# Designing a minibinder for GDP-mannose pyrophosphatase

The target is GDP-mannose pyrophosphatase from Coprothermobacter.

Target sequence: MFKGKFLELELIQEKYEVVRRPAAVGALVYWCSQEKIVMVKHKRPAVNDWVWEIVAGIVEPGESLINAVEREVMEEVGLTVKSVVGLGSFYPTPGYSDEVIHLFYVEADNSKLNRNDTDEDLEPFALKIEDVWKLEHKDMKTLLSLYLSKAKGLLKNMNNG

Starting binder sequence: GLTAEEVAERFIEEVKKALEEGSSFVYFEVDDVEVAFNLKAKDFSVEDLTSDDFLDFFARALYVIVKPDDPDITFEEFKEELKEVFEEFKEENQ

Computed backbone of the complex, before any changes:
């Protein structure tokens, strides 16, 4: 059994290798004053690649989901959350992990983007929604958040009304 | 499903509760739709409940709840109904 800072490896029922993870939040962020989606480009060691992602992070002990969203948005892209809509809760990889991620559409603002967390290789980018769809997406929570937000009519798109 | 009036009235009750408690956010859940609004943000106050920005966001989040029971209601009609209820609340709290 391995216990790390971010995960724990366990063998259950003498057979199943399981990764234990804390709950996480993900936020598809709309920057209101700039009328743009804010994405992060994240260097991921496990795949040795830069990945386009929504804002995401672990829920801290005793922290509500909305407070986790507010904190992660401020830490990763420097915006103040105005409004949040839940998109649902999901298992990213139930075949070997108990992780649950809670996804949100978020409207937020500030005068500029800023990264306040220096522990991760990530950079925030503001993009028009049409350009977000053109990115090479390899992150499932990001695509799911985009499609759920579109299906719910949350994305401000002139063609969708 | 709920009517626009019922949705708006439930939200108003949550706004009143959050204001009394001094909460930073108003939390609102109905029929598995969860929303939260930052009460300390510049664009959200009792005076802004009838702003187009707030009404547009609120309506986008909650139209899915009303549409099944009133299938002919348009998005813009839903927004207008919300606005009417929120105008009444705003006037009562001047």
């Amino acid at each position: 059994m391995f216990k790390g800072k971010f995960l724990e490896l366990e063998l259950i029922q003498e057979k199943y290798e399981v990764v234990r993870r804390p709950a996480a939040v993900g936020a598809l962020v709309y920057w209101c004053s700039q009328e743009k989606i804010v994405m992060v480009k994240h260097k991921r060691p496990a795949v040795n690649d830069w990945v386009w992602e929504i804002v995401a992070g672990i829920v801290e002990p005793g922290e509500s989901l909305i407070n986790a969203v507010e904190r992660e948005v401020m830490e990763e892209v420097g915006l103040t959350v105005k409004s949040v809509v839940g998109l649902g809760s999901f298992y990213p990889t139930p075949g070997y992990s108990d992780e649950v991620i809670h996804l949100f559409y978020v409207e937020a603002d500030n005068s500029k983007l800023n990264r306040n967390d220096t522990d991760e290789d990530l950079e925030p980018f503001a993009l028009k929604i049409e350009d977000v769809w053109k990115l090479e997406h390899k992150d499932m929570k990001t695509l799911l958040s985009l499609y759920l937000s579109k299906a719910k009519g949350l994305l401000k798109n002139m063609n969708n009304g | 499903g709920l009517t626009a009036e019922e949705v708006a009235e439930r939200f108003i009750e949550e706004v009143k509760k959050a204001l009394e408690e001094g909460s930073s956010f108003v939390y609102f859940e109905v029929d598995d739709v969860e929303v939260a609004f930052n009460l300390k943000a510049k664009d959200f106050s009792v005076e802004d409940l009838t702003s187009d920005d707030f009404l547009d966001f609120f309506a986008r989040a909650l139209y899915v709840i009303v549409k099944p029971d009133d299938p002919d209601i348009t998005f813009e009609e839903f927004k207008e109904e919300l606005k009417e209820v929120f105008e009444e609340f705003k006037e009562e709290n001047q």

All structures and binding effects here are computed rather than measured, so they may be mistaken.

## Candidate 1: E34D and A36E

Problem: Is the binder with E34D and A36E worse at binding than the starting design?

Solution: Yes, it is predicted to be far worse. In the binder's second strand, E34 and A36 form backbone hydrogen bonds with target G86 and V84, and A36 rests against target I66. The mutant has no reliable modelled placement. A carboxylate beside the greasy I66 may be costly, but the two mutations cannot be judged separately. Both are dropped.

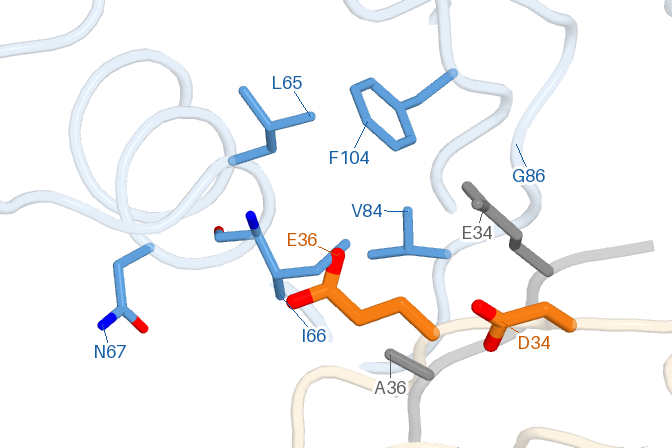
A36E and E34D, laid onto the earlier design's pose near target I66, V84 and G86, with old side chains gray, new ones orange and target residues blue. The close-ups each come from a single predicted structure, whose polar contacts are dashed; the text follows the consensus of the predictions, so the two can differ.

## Candidate 2: N38Q

Problem: Does N38Q improve complementarity with the target?

Solution: No, predicted binding worsens sharply. Binder N38, in the second strand, hydrogen-bonds to the backbone of target V81 and both pairs with and lies against target K82. Glutamine leaves the binding arrangement uncertain, perhaps because its extra methylene pushes the amide out of position. N38 stays.

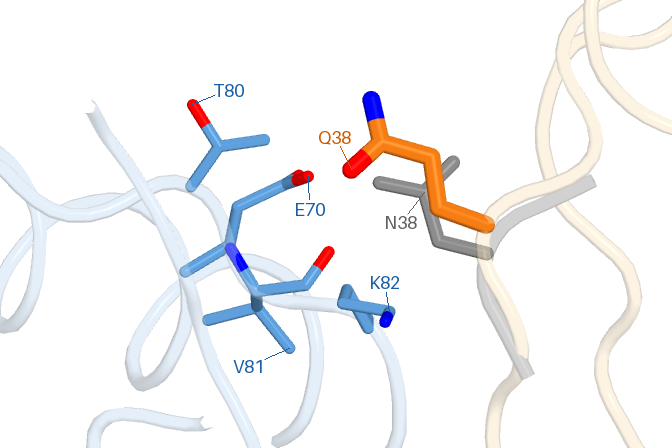
N38Q near target E70, V81 and K82.

## Candidate 3: E34Y

Problem: Does E34Y do anything to binding at all?

Solution: Yes, it is predicted to weaken it greatly, and no convincing complex emerges. Binder E34 holds target G86 through its backbone, which tyrosine could also do, so that contact does not explain the loss. E34 stays.

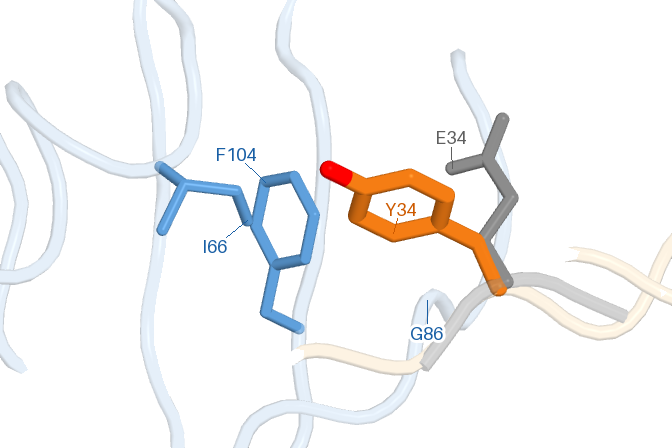
E34Y near target I66, G86 and F104.

## Candidate 4: Y27F and F37E

Problem: Could you check whether Y27F with F37E gives the target a stronger partner?

Solution: No, a much weaker one is predicted. Binder Y27, in the first strand, leans on target I66, and F37, in the second, covers target S83. The mutant cannot be placed with confidence. Trading a ring for a charge is chemically more drastic than removing a hydroxyl, but either mutation could be responsible. Neither is kept.

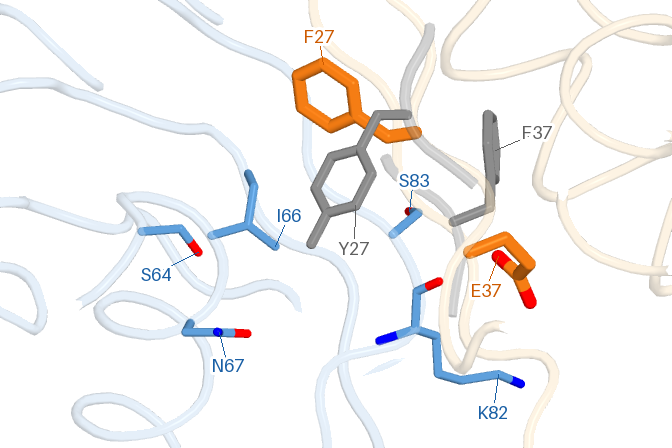
F37E and Y27F near target I66, K82 and S83.

## Candidate 5: R60H

Problem: How would R60H change the interaction with the target?

Solution: It is expected to weaken it severely. From the binder's second helix, R60 reaches target G153 and L154. With histidine there is no dependable binding mode, possibly because this shorter, mostly neutral side chain lacks arginine's reach and charge. R60 stays.

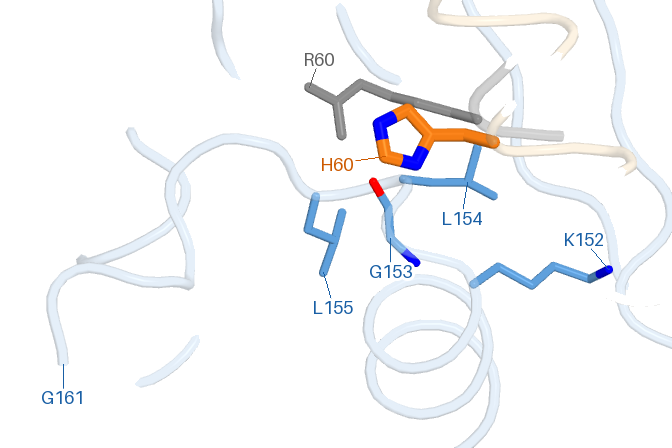
R60H near target K152, G153 and L154.

## Candidate 6: F75Y

Problem: Is the F75Y variant worse at binding than the best design so far?

Solution: No, it is predicted to be better. Position 75, in the binder's third helix, has no lasting target contact before or after. Elsewhere, binder V64 gains contact with target K152 and L154, while binder F57 leaves target V85, Y105 and E107 and meets K82. The added hydroxyl may act indirectly, by adjusting how the helices sit. F75Y is carried forward.

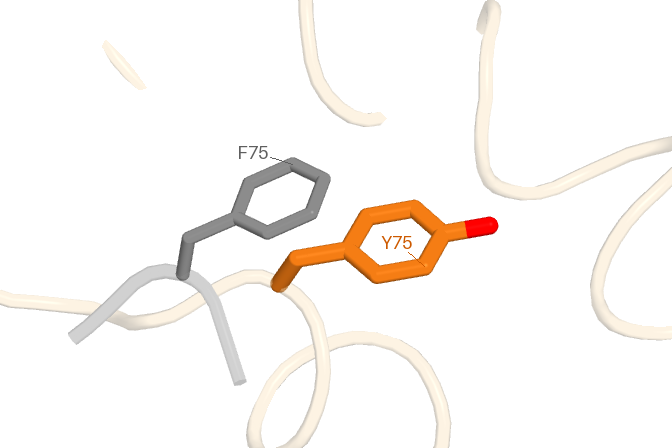
F75Y, with no target residue close enough to be drawn.

## Candidate 7: A36K

Problem: Does A36K improve complementarity with the target?

Solution: No, computed binding becomes far worse. Binder A36 fits its methyl group against target I66 while its backbone pairs with target V84. Lysine yields no trustworthy complex. Together with the earlier glutamate, this suggests little tolerance here for a long side chain of either charge. A36 stays.

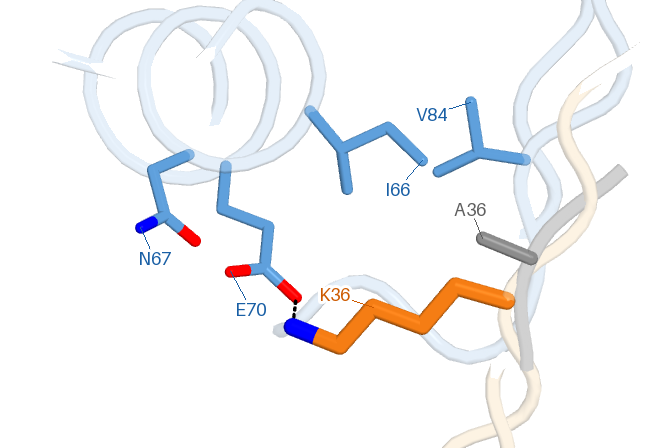
A36K near target I66, E70 and V84.

## Candidate 8: F57Y

Problem: Does F57Y do anything to binding at all?

Solution: Yes, it weakens predicted binding. Binder F57, in the second helix, lies against target K82. Tyrosine keeps that contact and adds a hydrogen bond to the K82 backbone. The new bond may not repay the cost of taking a polar group out of water. F57Y is dropped.

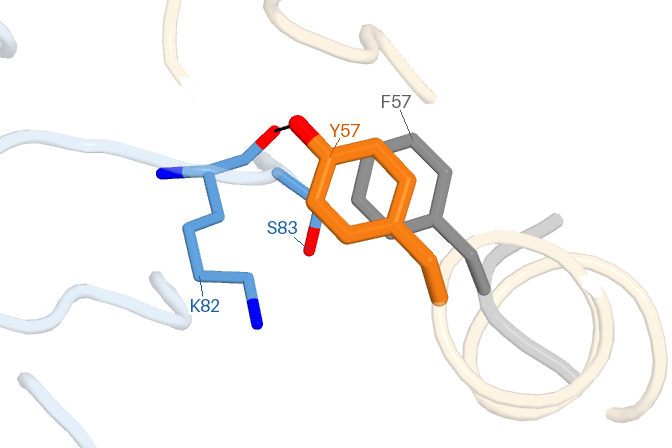
F57Y near target K82 and S83.

## Candidate 9: F57I

Problem: Could you check whether F57I gives the target a stronger partner than the best design so far?

Solution: No, a roughly equivalent one is predicted. Isoleucine touches target K82 as phenylalanine does. Binder R60 gains contact with target E107, while binder A41 loses K82. An aromatic ring seems unnecessary here, but with no clear gain, F57I is not adopted.

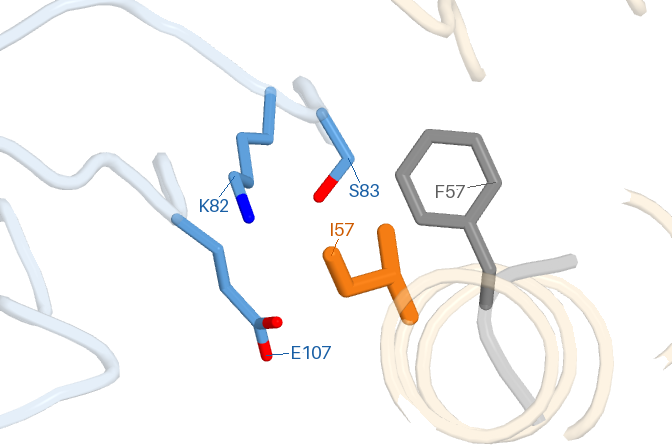
F57I near target K82, S83 and E107.

## Candidate 10: F25V

Problem: How would F25V change the interaction with the target?

Solution: It is expected to weaken it greatly. Binder F25 extends from the first strand onto I66 and E70 of a target helix. Valine gives no reliable placement, probably because it is too short to span that gap. F25V is dropped.

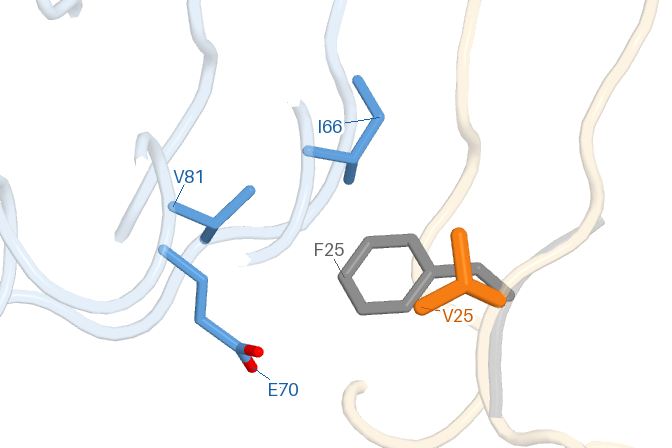
F25V, laid onto the earlier design's pose near target I66, E70 and V81.

## Candidate 11: F25H

Problem: Is the F25H variant worse at binding than the best design so far?

Solution: No, it is predicted to be better. Histidine gives up phenylalanine's contact with target I66, but still lies against target E70 and now hydrogen-bonds to it. A polar ring plausibly suits this carboxylate, preserving much of the reach while supplying a donor. F25H joins the best design so far.

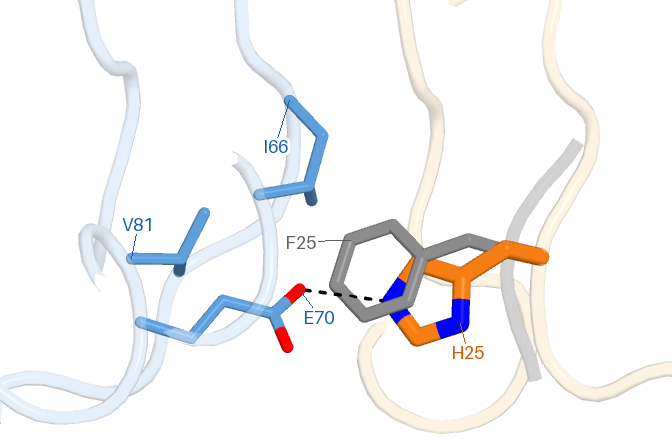
F25H near target I66, E70 and V81.

## Candidate 12: F57Q

Problem: Does F57Q improve complementarity with the target?

Solution: No, modelled binding worsens. Like tyrosine, glutamine at binder position 57 keeps the contact with target K82 and adds a hydrogen bond to its backbone. In this setting, that bond again seems a poor trade for a nonpolar side chain. The best design so far keeps F57.

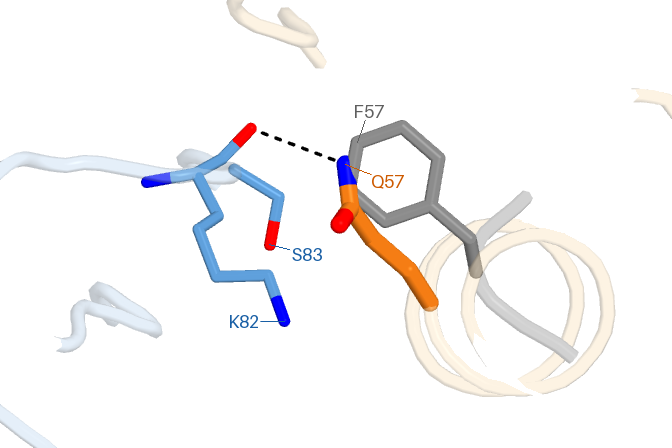
F57Q near target K82 and S83.

## Candidate 13: A36R

Problem: Does A36R do anything to binding at all?

Solution: Yes, it is predicted to weaken it drastically. The fit of binder A36 against target I66 and V84 gives way to an uncertain complex. Although the acidic target E70 is nearby, arginine is probably too bulky to let the strands pair. A36 stays.

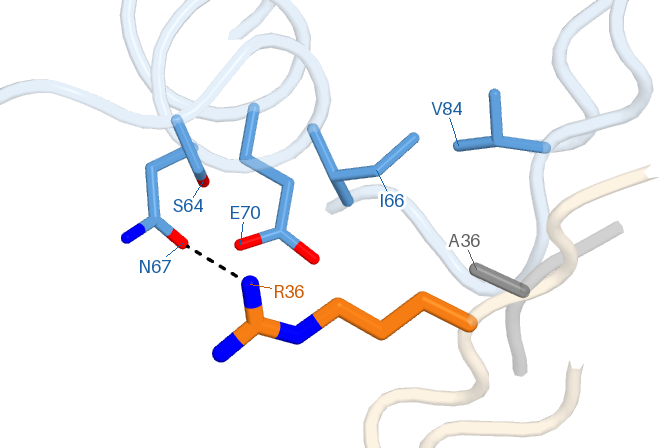
A36R near target I66, E70 and V84.

## Candidate 14: A36V and N38Y

Problem: Could you check whether A36V with N38Y gives the target a stronger partner?

Solution: No, a far weaker one is predicted. Both mutations enlarge binder residues that pair with the target strand, at V84 and K82, and no credible arrangement remains. Crowding would fit the other results at both positions, though this pair cannot show whether valine alone is tolerated. Both are dropped.

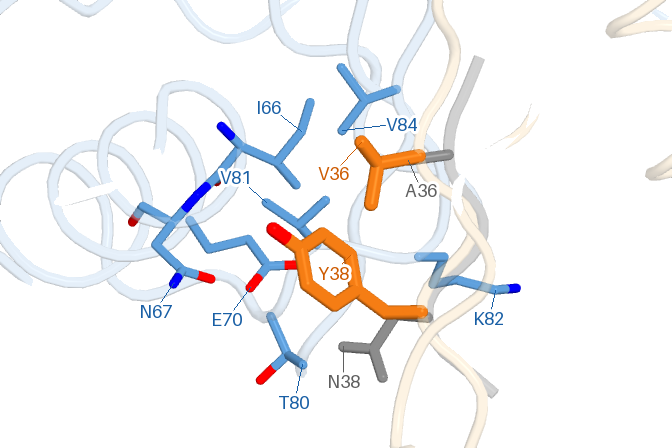
N38Y and A36V, laid onto the earlier design's pose near target I66, E70, V81, K82 and V84.

## Candidate 15: K42M and P68A

Problem: How would K42M with P68A change the interaction with the target?

Solution: It is predicted to strengthen it. Binder K42, in a loop, holds a positive charge near target K82, whereas the neutral methionine nestles against that lysine. Position 68, in the second helix, makes no persistent target contact as either residue. Binder F57 gains target S83 and E107, while N38 loses its bond to target V81 and A41 loses K82. Relief of repulsion is a plausible cause, but removing the proline may also matter. Both mutations are carried forward.

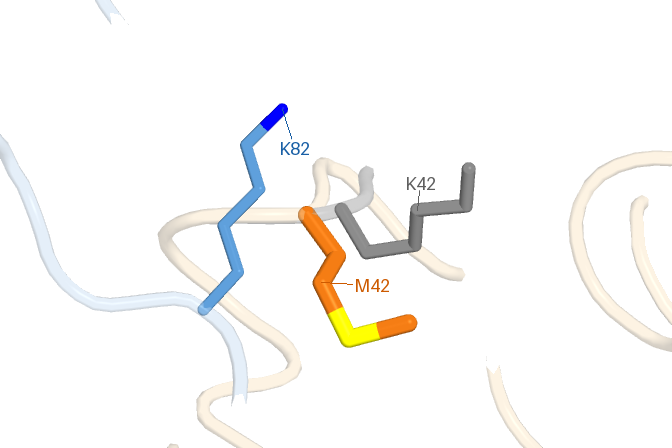
K42M beside target K82.

## Candidate 16: H25N

Problem: Is the H25N variant worse at binding than the best design so far?

Solution: Yes, it is predicted to be far worse. Binder H25 both covers and hydrogen-bonds to target E70, whereas asparagine only grazes it. As with valine, a smaller side chain seems to fall short, even one able to donate a hydrogen bond. H25 stays.

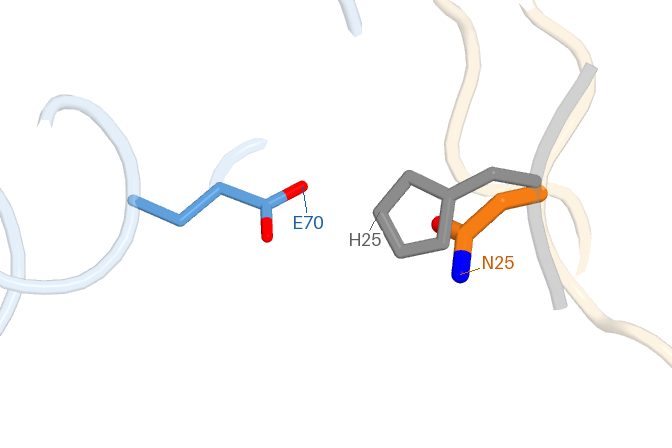
H25N near target E70.

## Candidate 17: I12K, V33E, D48N and F57Q

Problem: Do I12K, V33E, D48N and F57Q together improve complementarity with the target?

Solution: Yes, predicted binding improves. In the binder's second strand, V33 only brushes target G86, while E33 forms a salt bridge with target K152. Q57 gives up phenylalanine's packing on target K82, S83 and E107, retaining just a glancing touch on K82. Binder A41 regains K82, and R60 meets E107. Positions 12, in the first helix, and 48, in a loop, have no stable target contact either way.

The salt bridge is an appealing explanation, especially as F57Q alone hurt an earlier design, but no variant isolates it. All four mutations are carried forward.

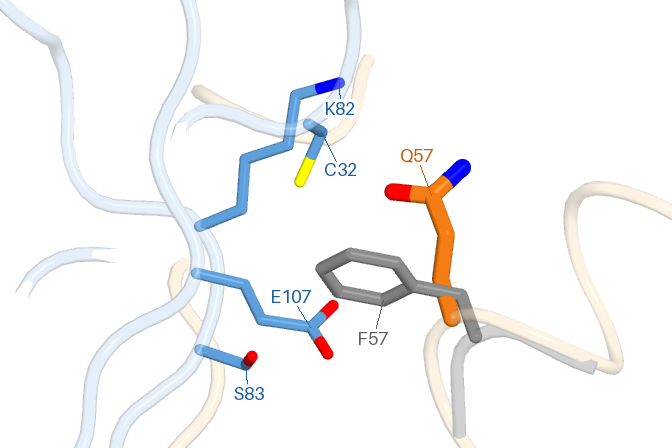
F57Q near target K82, S83 and E107.

## Candidate 18: L55V and D69G

Problem: Do L55V and D69G do anything to binding at all?

Solution: Not really, they are predicted to be about neutral. Both sit in the binder's second helix and lack sustained target contact before and after, which fits that result. Neither is adopted.

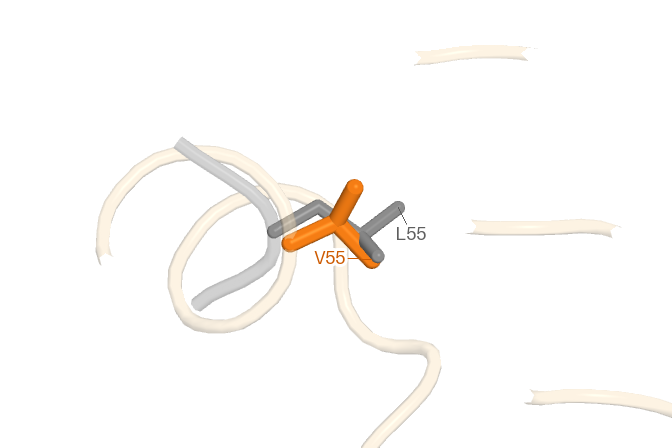
L55V, with no target residue near enough to be drawn.

## What this target wants from a binder

Candidate 17 is the best design overall, with a confidently modelled interface and far better predicted binding than the start. It carries I12K, F25H, V33E, K42M, D48N, F57Q, P68A and F75Y.

Final binder sequence: GLTAEEVAERFKEEVKKALEEGSSHVYFEVDDEEVAFNLKAMDFSVENLTSDDFLDQFARALYVIVKADDPDITYEEFKEELKEVFEEFKEENQ

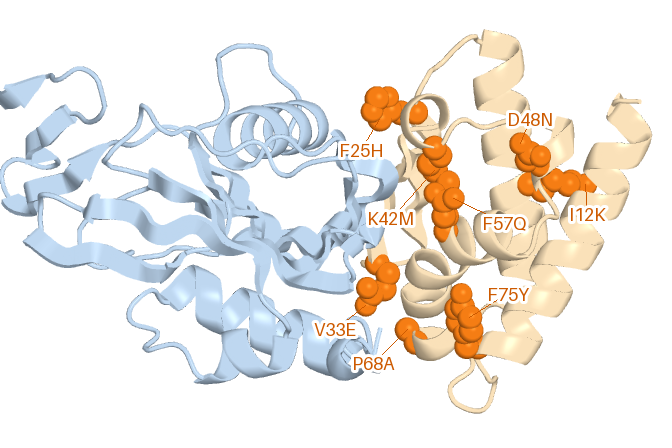
The final complex, with the target pale blue, the binder pale orange and side chains that differ from the start as orange spheres.

The predictions favor a binder strand paired with the target's K82 to G86 strand. Binder E34, A36 and N38 supply the backbone hydrogen bonds, while V35 and F37 cover target V85 and S83. A tiny side chain at 36 shares target I66 with the Y27 ring. Asparagine is preferred at 38, where it also hydrogen-bonds to target E70 in the final model.

Around this strand, the predictions favor matching the target's charges. Histidine at binder position 25 reaches and hydrogen-bonds to target E70, and R60 forms a salt bridge with target E107. The best design also sets E33 opposite target K152 and the neutral A41 and M42 against target K82, although E33 and M42 each arrived with other mutations. Binder V64 adds nonpolar packing on target V85, K152 and L154, a contact that first appears with the indirect F75Y mutation.

The predictions argue against long, charged side chains at binder position 36, larger ones at 38, short ones at 25, tyrosine at 34 and histidine at 60. An extra hydrogen bond is not enough by itself, as position 57 shows: the favored designs add polar contacts while preserving the close fit of the paired strands.